# Substitutions in a minibinder against fibroblast growth factor 1

The target was rat fibroblast growth factor 1.

Target sequence: FNLPLGNYKKPKLLYCSNGGHFLRILPDGTVDGTRDRSDQHIQLQLSAESAGEVYIKGTETGQYLAMDTEGLLYGSQTPNEECLFLERLEENHYNTYTSKKHAEKNWFVGLKKNGSCKRGPRTHYGQKAILFLPLPVSSD

Starting binder sequence: NSSPDDEEDPVTPGQNIALTLTAFLFMRGIRELRPSRSSYFRFLQSAEQLAKEAVDAAEDPEALLSEEGKEALYQRFVEIMRAQ

Co-folded model of the target and the binder:
Amino acid sequence: FNLPLGNYKKPKLLYCSNGGHFLRILPDGTVDGTRDRSDQHIQLQLSAESAGEVYIKGTETGQYLAMDTEGLLYGSQTPNEECLFLERLEENHYNTYTSKKHAEKNWFVGLKKNGSCKRGPRTHYGQKAILFLPLPVSSD
Amino acid sequence: NSSPDDEEDPVTPGQNIALTLTAFLFMRGIRELRPSRSSYFRFLQSAEQLAKEAVDAAEDPEALLSEEGKEALYQRFVEIMRAQ
Repeated sequence: FNLPLGNYKKPKLLYCSNGGHFLRILPDGTVDGTRDRSDQHIQLQLSAESAGEVYIKGTETGQYLAMDTEGLLYGSQTPNEECLFLERLEENHYNTYTSKKHAEKNWFVGLKKNGSCKRGPRTHYGQKAILFLPLPVSSD
Repeated sequence: NSSPDDEEDPVTPGQNIALTLTAFLFMRGIRELRPSRSSYFRFLQSAEQLAKEAVDAAEDPEALLSEEGKEALYQRFVEIMRAQ
């Protein structure tokens, strides 16, 4: 009766406690964070490609979170191999997301305290910047 | 070249305890108190503040993760949330 990890029927917010920002994918493809809970670009639809492998899509624009060869996060109009992330539930109950394409480098999705993206090469396990708490957007 | 934000220190053991307690308080609080969704962020912020204060005040922060420590902190959290 255990549902697959790909059962993400409702959108989520990805909250980063490092600066109190929600992960945001803007229409121009910029990825950052905002503290504005009413922002329309922080609602994310997760979908599993396989166990522990997810796409992260902004529901407003349809763009997929991606990480390029330099470790910079961007929004992609089409899903591609740079859009796959390994989702891990850490022992402290937060989630981390690492680039599948760059898995050997352990490049994490991360937000700086000011809400700008942390580049993959500057991320590592143990940072607060890489810890996300998924929050429901709506259940009513 | 690198910015100060790129050179952030690793999470300390005390900070990790505070993060763990935050998640615990928030998830249990939502489950048991069943607040409206408009209150979820207020619950999260209050859990963050309480967890940080508890860890900062504790002589042995790891004791807060015991069953007894977590229960006491949760009862304090409930008091805070119901007073708002």

All structures and effects on binding described here were predicted by computation, and none was measured in a laboratory.

## The N-terminal loop and helix 2

Trial 1 made D5Q, and the modelled interface was essentially unchanged. Binder Asp5 and its replacement both lay against target Lys112 and hydrogen-bonded to Asn114, suggesting that this loop position did not need a charge. The starting sequence remained the working design.

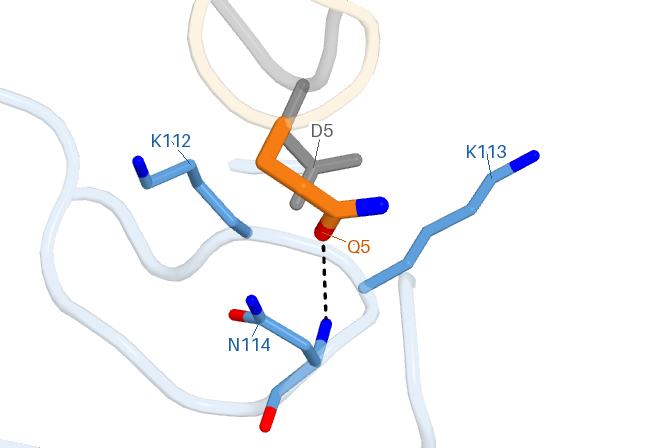
D5Q beside target Lys112, Lys113 and Asn114, with the old side chain gray, the new one orange and target residues blue. Throughout, dashed lines are the polar contacts of just the one model drawn; only those that persist from model to model count as bonds in the text.

Trial 2, R37E+A54R, slightly improved the modelled interface. In helix 2, binder Arg37 had reached target Pro136, Val137, Ser138 and Asp140, whereas glutamate kept only Pro136. Position 54 made no stable contact before or after. The contacts did not explain the gain, and both substitutions entered the working design.

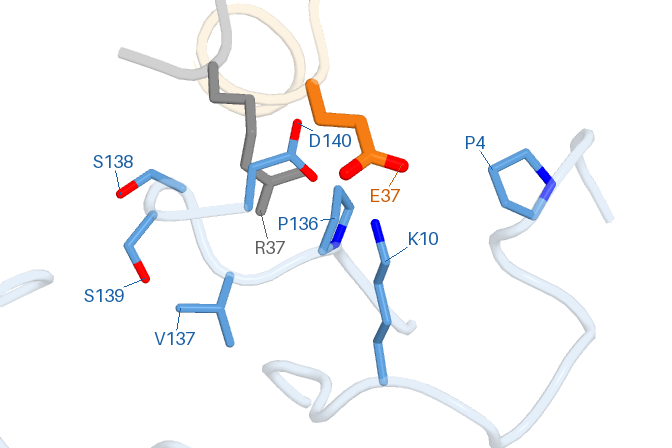
R37E with the target segment from Pro136 to Asp140.

With L44Y in trial 3, the modelled interface deteriorated sharply. Binder Leu44 had rested on target Tyr15, Leu133 and Leu135. Tyrosine lost Leu135 and hydrogen-bonded to target Tyr94, which lost its bond to the backbone of binder Leu19. The larger, polar ring probably fitted this hydrophobic patch poorly.

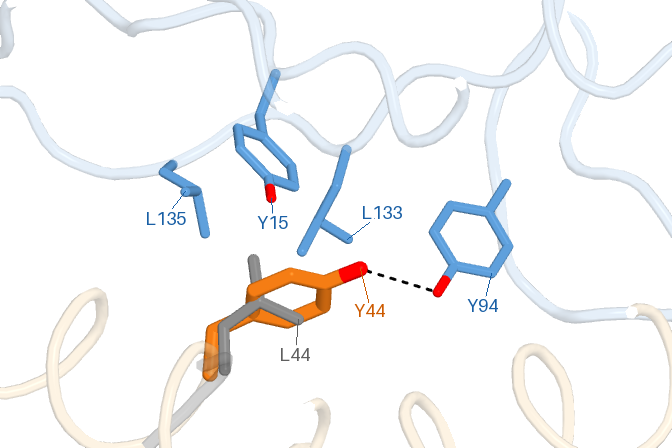
L44Y among target Tyr15, Tyr94, Leu133 and Leu135.

## The two helices and the acidic loop residues

Trial 4 combined I30L+Q45E and left the modelled interface about level. In a shifted pose, two previously unengaged binder positions reached the target: Leu30 in helix 1 met Pro136 and Ser139, and Glu45 in helix 2 formed a salt bridge with target Arg37. Losses at target His93 and Gln127 may have offset this, and the pair was not kept.

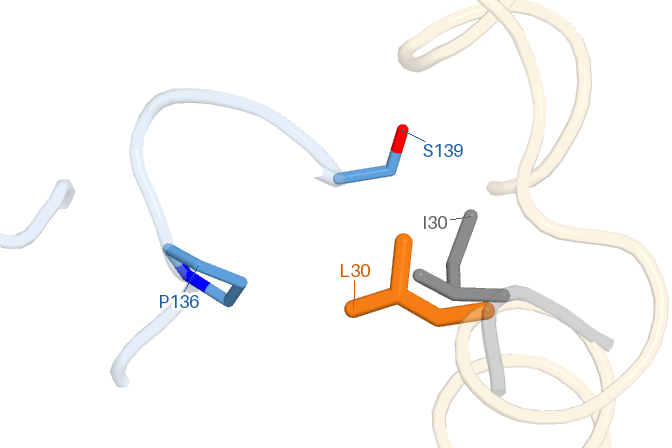
I30L near target Pro136 and Ser139, with the old binder superposed on the new pose.

Trial 5, E7Y+F41E+E48K, brought a large deterioration in the modelled interface. The binder shifted, position 7 lost its salt bridge to target Arg122, and Lys48 kept a hydrogen bond to target Tyr15 but not the packing. Binder Phe41 had covered target Tyr15, Phe22 and Arg37, while glutamate only grazed Phe22. A charge plausibly suited that aromatic surface badly, although its effect was not isolated.

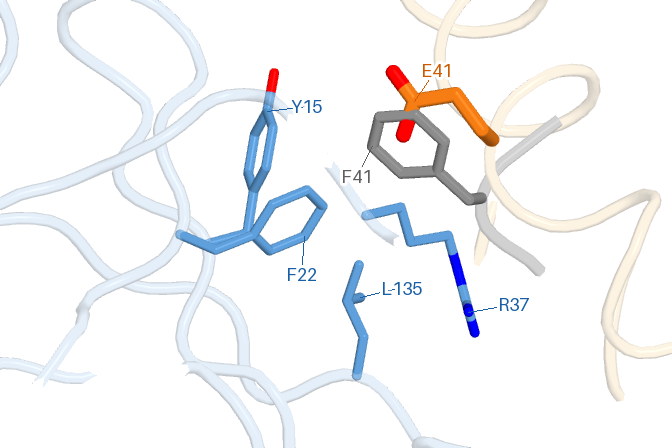
F41E with target Tyr15, Phe22, Arg37 and Leu135.

After D6E in trial 6, the modelled interface held steady. The longer acid stayed against target Lys112 and added a salt bridge to it, but exposed ion pairs on flexible loops often contribute little. The working design kept Asp6.

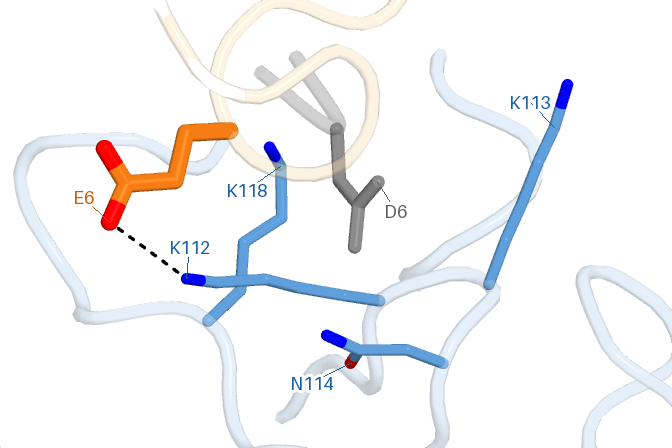
D6E near target Lys112, Lys113, Asn114 and Lys118.

Trial 7 introduced S3D+T20L+T22Y, and the modelled interface deteriorated greatly. Binder Asp3 paired with target Lys112 and binder Leu20 settled on target Asn92 and His93, where the old residues had made only glancing contact. Position 22 stayed marginal. However, the pose moved and the backbone bond from binder Leu19 to target Tyr94 disappeared, so added bulk may have unseated helix 1.

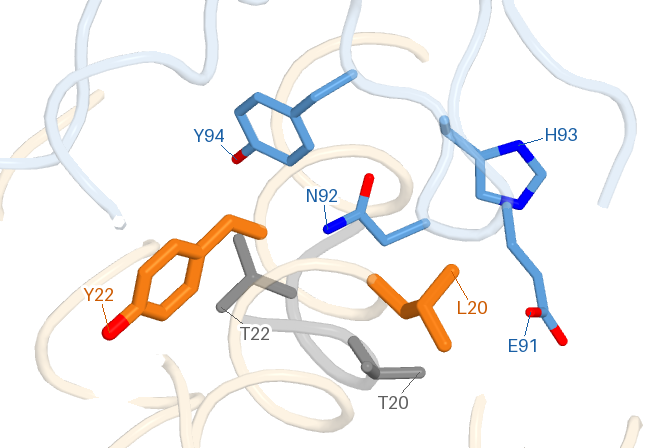
T20L+T22Y beside target Glu91, Asn92, His93 and Tyr94.

Under S2Y+L19I+T22I in trial 8, the modelled interface deteriorated. Binder Ile19 preserved leucine's contacts with target Tyr94 and added Lys128 and Leu131, while positions 2 and 22 stayed peripheral. Elsewhere, binder Glu48 lost its packing against target Tyr15. Isoleucine favors helices less than leucine does, but the contacts gave no clear cause.

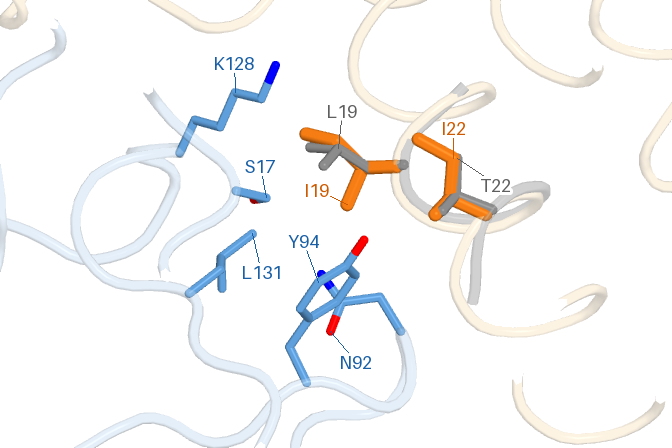
L19I+T22I with target Asn92, Tyr94, Lys128 and Leu131.

## Helix 2 and its neighbors

Trial 9 tested D6E+Y40V+F41M, and the modelled interface deteriorated. As the pose shifted, binder position 6 moved from target Lys112 to Lys113. Binder Tyr40 had touched target Leu5 and Pro136, whereas valine met target Arg37. Binder Met41 retained target Tyr15 and Phe22 but lost Arg37. Removing two adjacent rings may have cost too much packing.

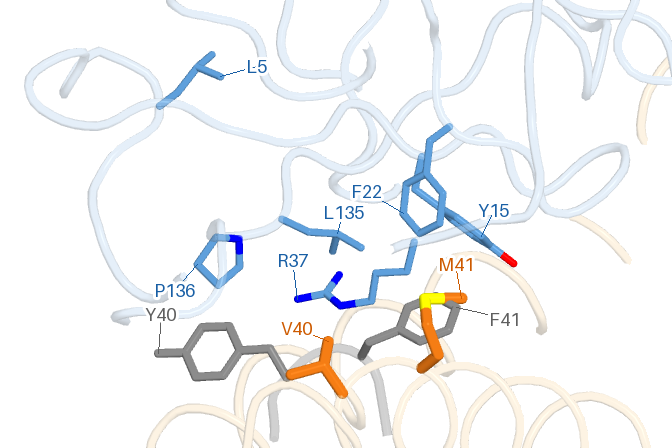
Y40V+F41M among target Leu5, Tyr15, Phe22, Arg37 and Pro136.

Q45E alone, in trial 10, made the modelled interface deteriorate. Neither glutamine nor glutamate engaged the target consistently, and binder Val11 lost contact with target Gln127. Unlike in trial 4, the new charge had no partner, which may have mattered.

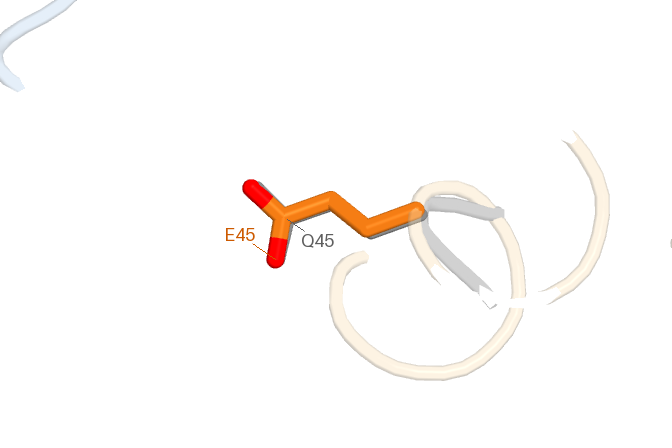
Q45E, with no target residue near enough to be drawn.

In trial 11, I30L+F41M+Q45E improved the modelled interface greatly and became part of the working design. In a new pose, binder Leu30 reached target Leu135 and Pro136, and binder Glu45 paired with target Arg35. Binder Met41 kept target Phe22 and Arg37 but left Tyr15, which binder Phe26 now touched. Binder Ala23 and Phe26 also gained target Leu133.

Only F41M separated this variant from trial 4, so methionine made the difference in that setting, perhaps because its flexibility let both helices settle. Trial 9 suggested that the benefit depended on the accompanying residues.

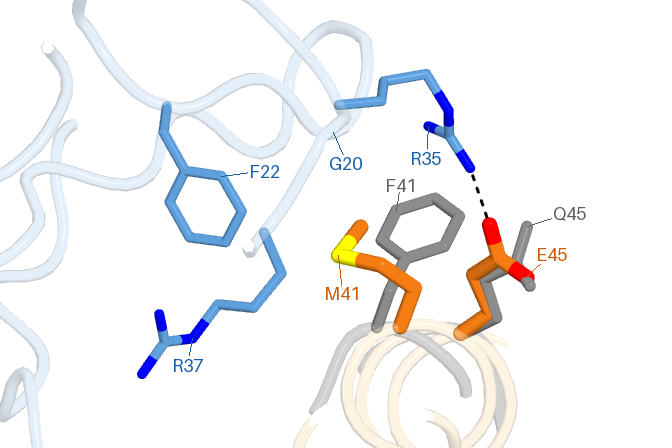
F41M+Q45E near target Gly20, Phe22, Arg35 and Arg37, with the old binder superposed on the new pose.

## Helix 1 and its flanking loops

Trial 12 made G14K, and the modelled interface deteriorated severely. Neither residue at this helix 1 position held a target contact, yet the pose changed and binder Ala23 left target Leu133. Lysine may have disturbed the binder's own packing, though the contacts could not establish that.

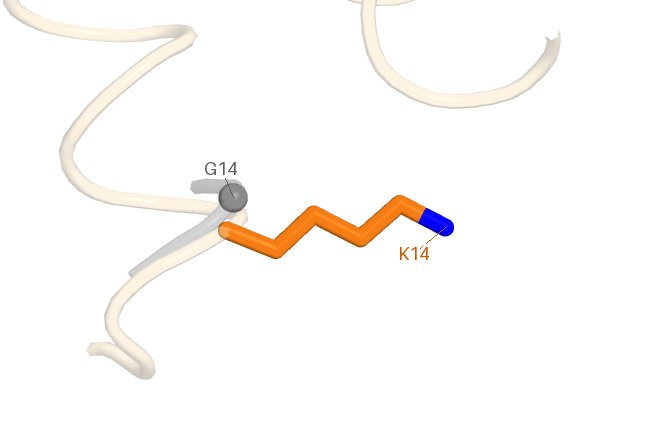
G14K, with no target residue within drawing range.

A large deterioration of the modelled interface followed V11P+R34E in trial 13. Binder Val11 had made a main-chain hydrogen bond with target Gly126 and leaned on Lys128. Proline, which has no backbone NH, lost the bond and only brushed that loop. Binder Glu34 also lost arginine's contacts with target Ser139, and the pose shifted. Either substitution could have been responsible.

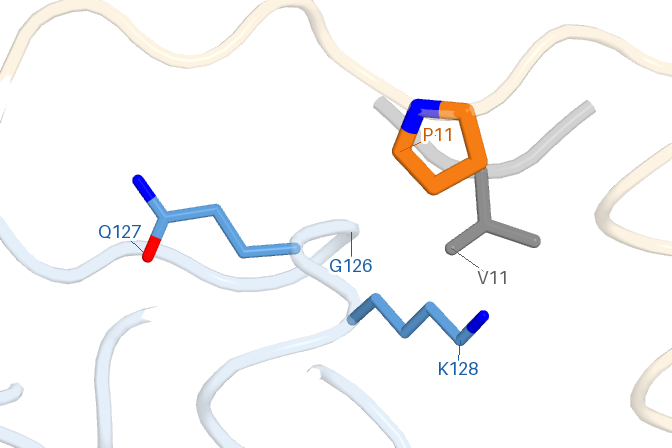
V11P beside target Gly126, Gln127 and Lys128.

Trial 14 applied D6E to the updated working design, with no appreciable change in the modelled interface. Aspartate had formed salt bridges with target Lys112 and Arg122. Glutamate kept the latter and a backbone hydrogen bond to target Lys118, so either acid seemed adequate. Binder Asp6 stayed.

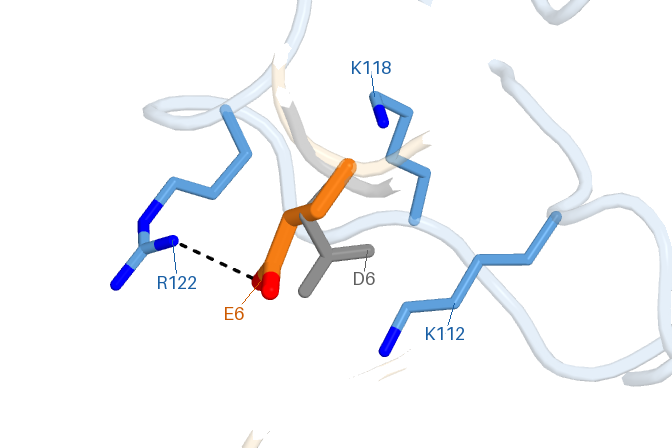
D6E with target Lys112, Lys118 and Arg122.

Trial 15, D5E+T20S, left the modelled interface much as it was, and neither substitution was kept. Binder position 5 lost its hold on target Lys113, while binder Ser20 met target Asn92 more fully than threonine had. The bond from binder Leu19 to target Tyr94 vanished here too, so that loss alone probably did not explain trials 3 and 7.

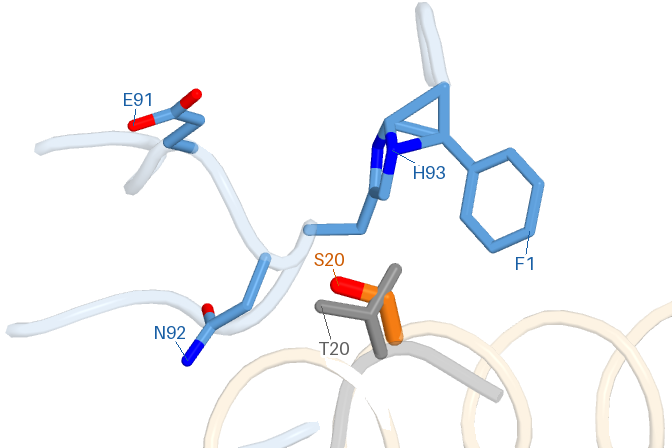
T20S near target Phe1, Glu91, Asn92 and His93.

## Helix 2 beside target Arg35

With E45D in trial 16, the modelled interface improved, and the substitution was retained. The shorter acid preserved the salt bridge to target Arg35, while binder Met41 moved from target Arg37 onto Arg35. Aspartate may have held that arginine closer to the helix, where methionine could lie against it.

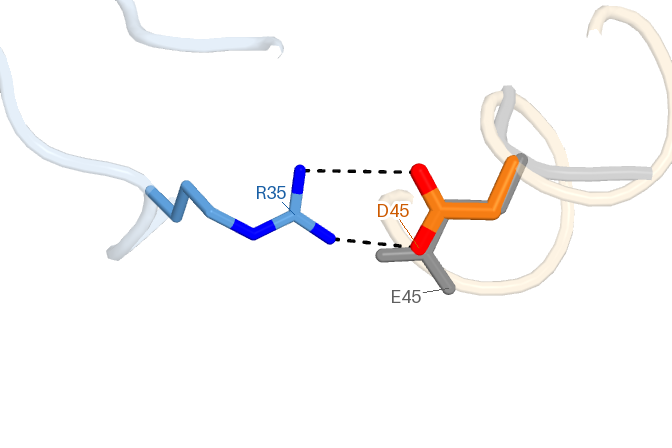
E45D beside target Arg35.

## The whole interface

The best design carried I30L+R37E+F41M+Q45D+A54R, and its confidently modelled interface was greatly improved over the start.

Final binder sequence: NSSPDDEEDPVTPGQNIALTLTAFLFMRGLRELRPSESSYMRFLDSAEQLAKERVDAAEDPEALLSEEGKEALYQRFVEIMRAQ

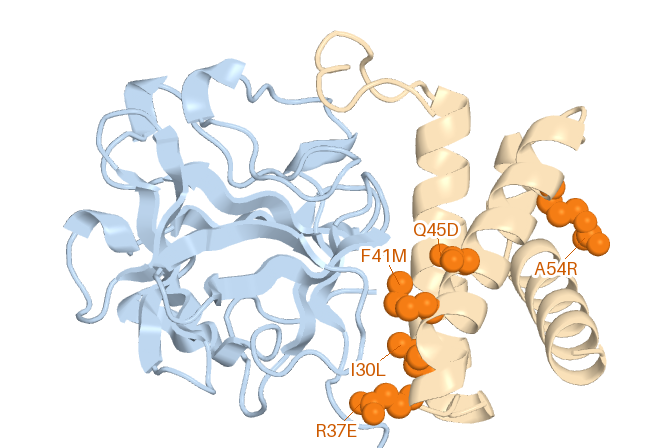
The final complex, with the target pale blue, the binder pale orange and side chains that differ from the start as orange spheres.

The predictions favored a hydrophobic center, with binder Leu19, Ala23, Phe26, Leu30 and Leu44 covering target Tyr15, Tyr94, Leu133 and Leu135. Beside it, binder Tyr40 and a flexible Met41 lay on target Phe22, and an acid at position 45, preferably aspartate, paired with target Arg35. The substitutions at 30, 41 and 45 were favored as a set. The best model also retained hydrogen bonds from the backbone of binder Val11 to target Gly126 and from binder Asn16 to target Asn92. Binder positions 5 and 6, facing basic target residues, tolerated conservative changes.

The predictions argued against tyrosine at binder position 44, lysine at 14, and Q45E on its own. Proline at 11, glutamate at 41, valine at 40 and bulkier residues at 20 and 22 were disfavored less certainly, since each appeared only alongside other substitutions.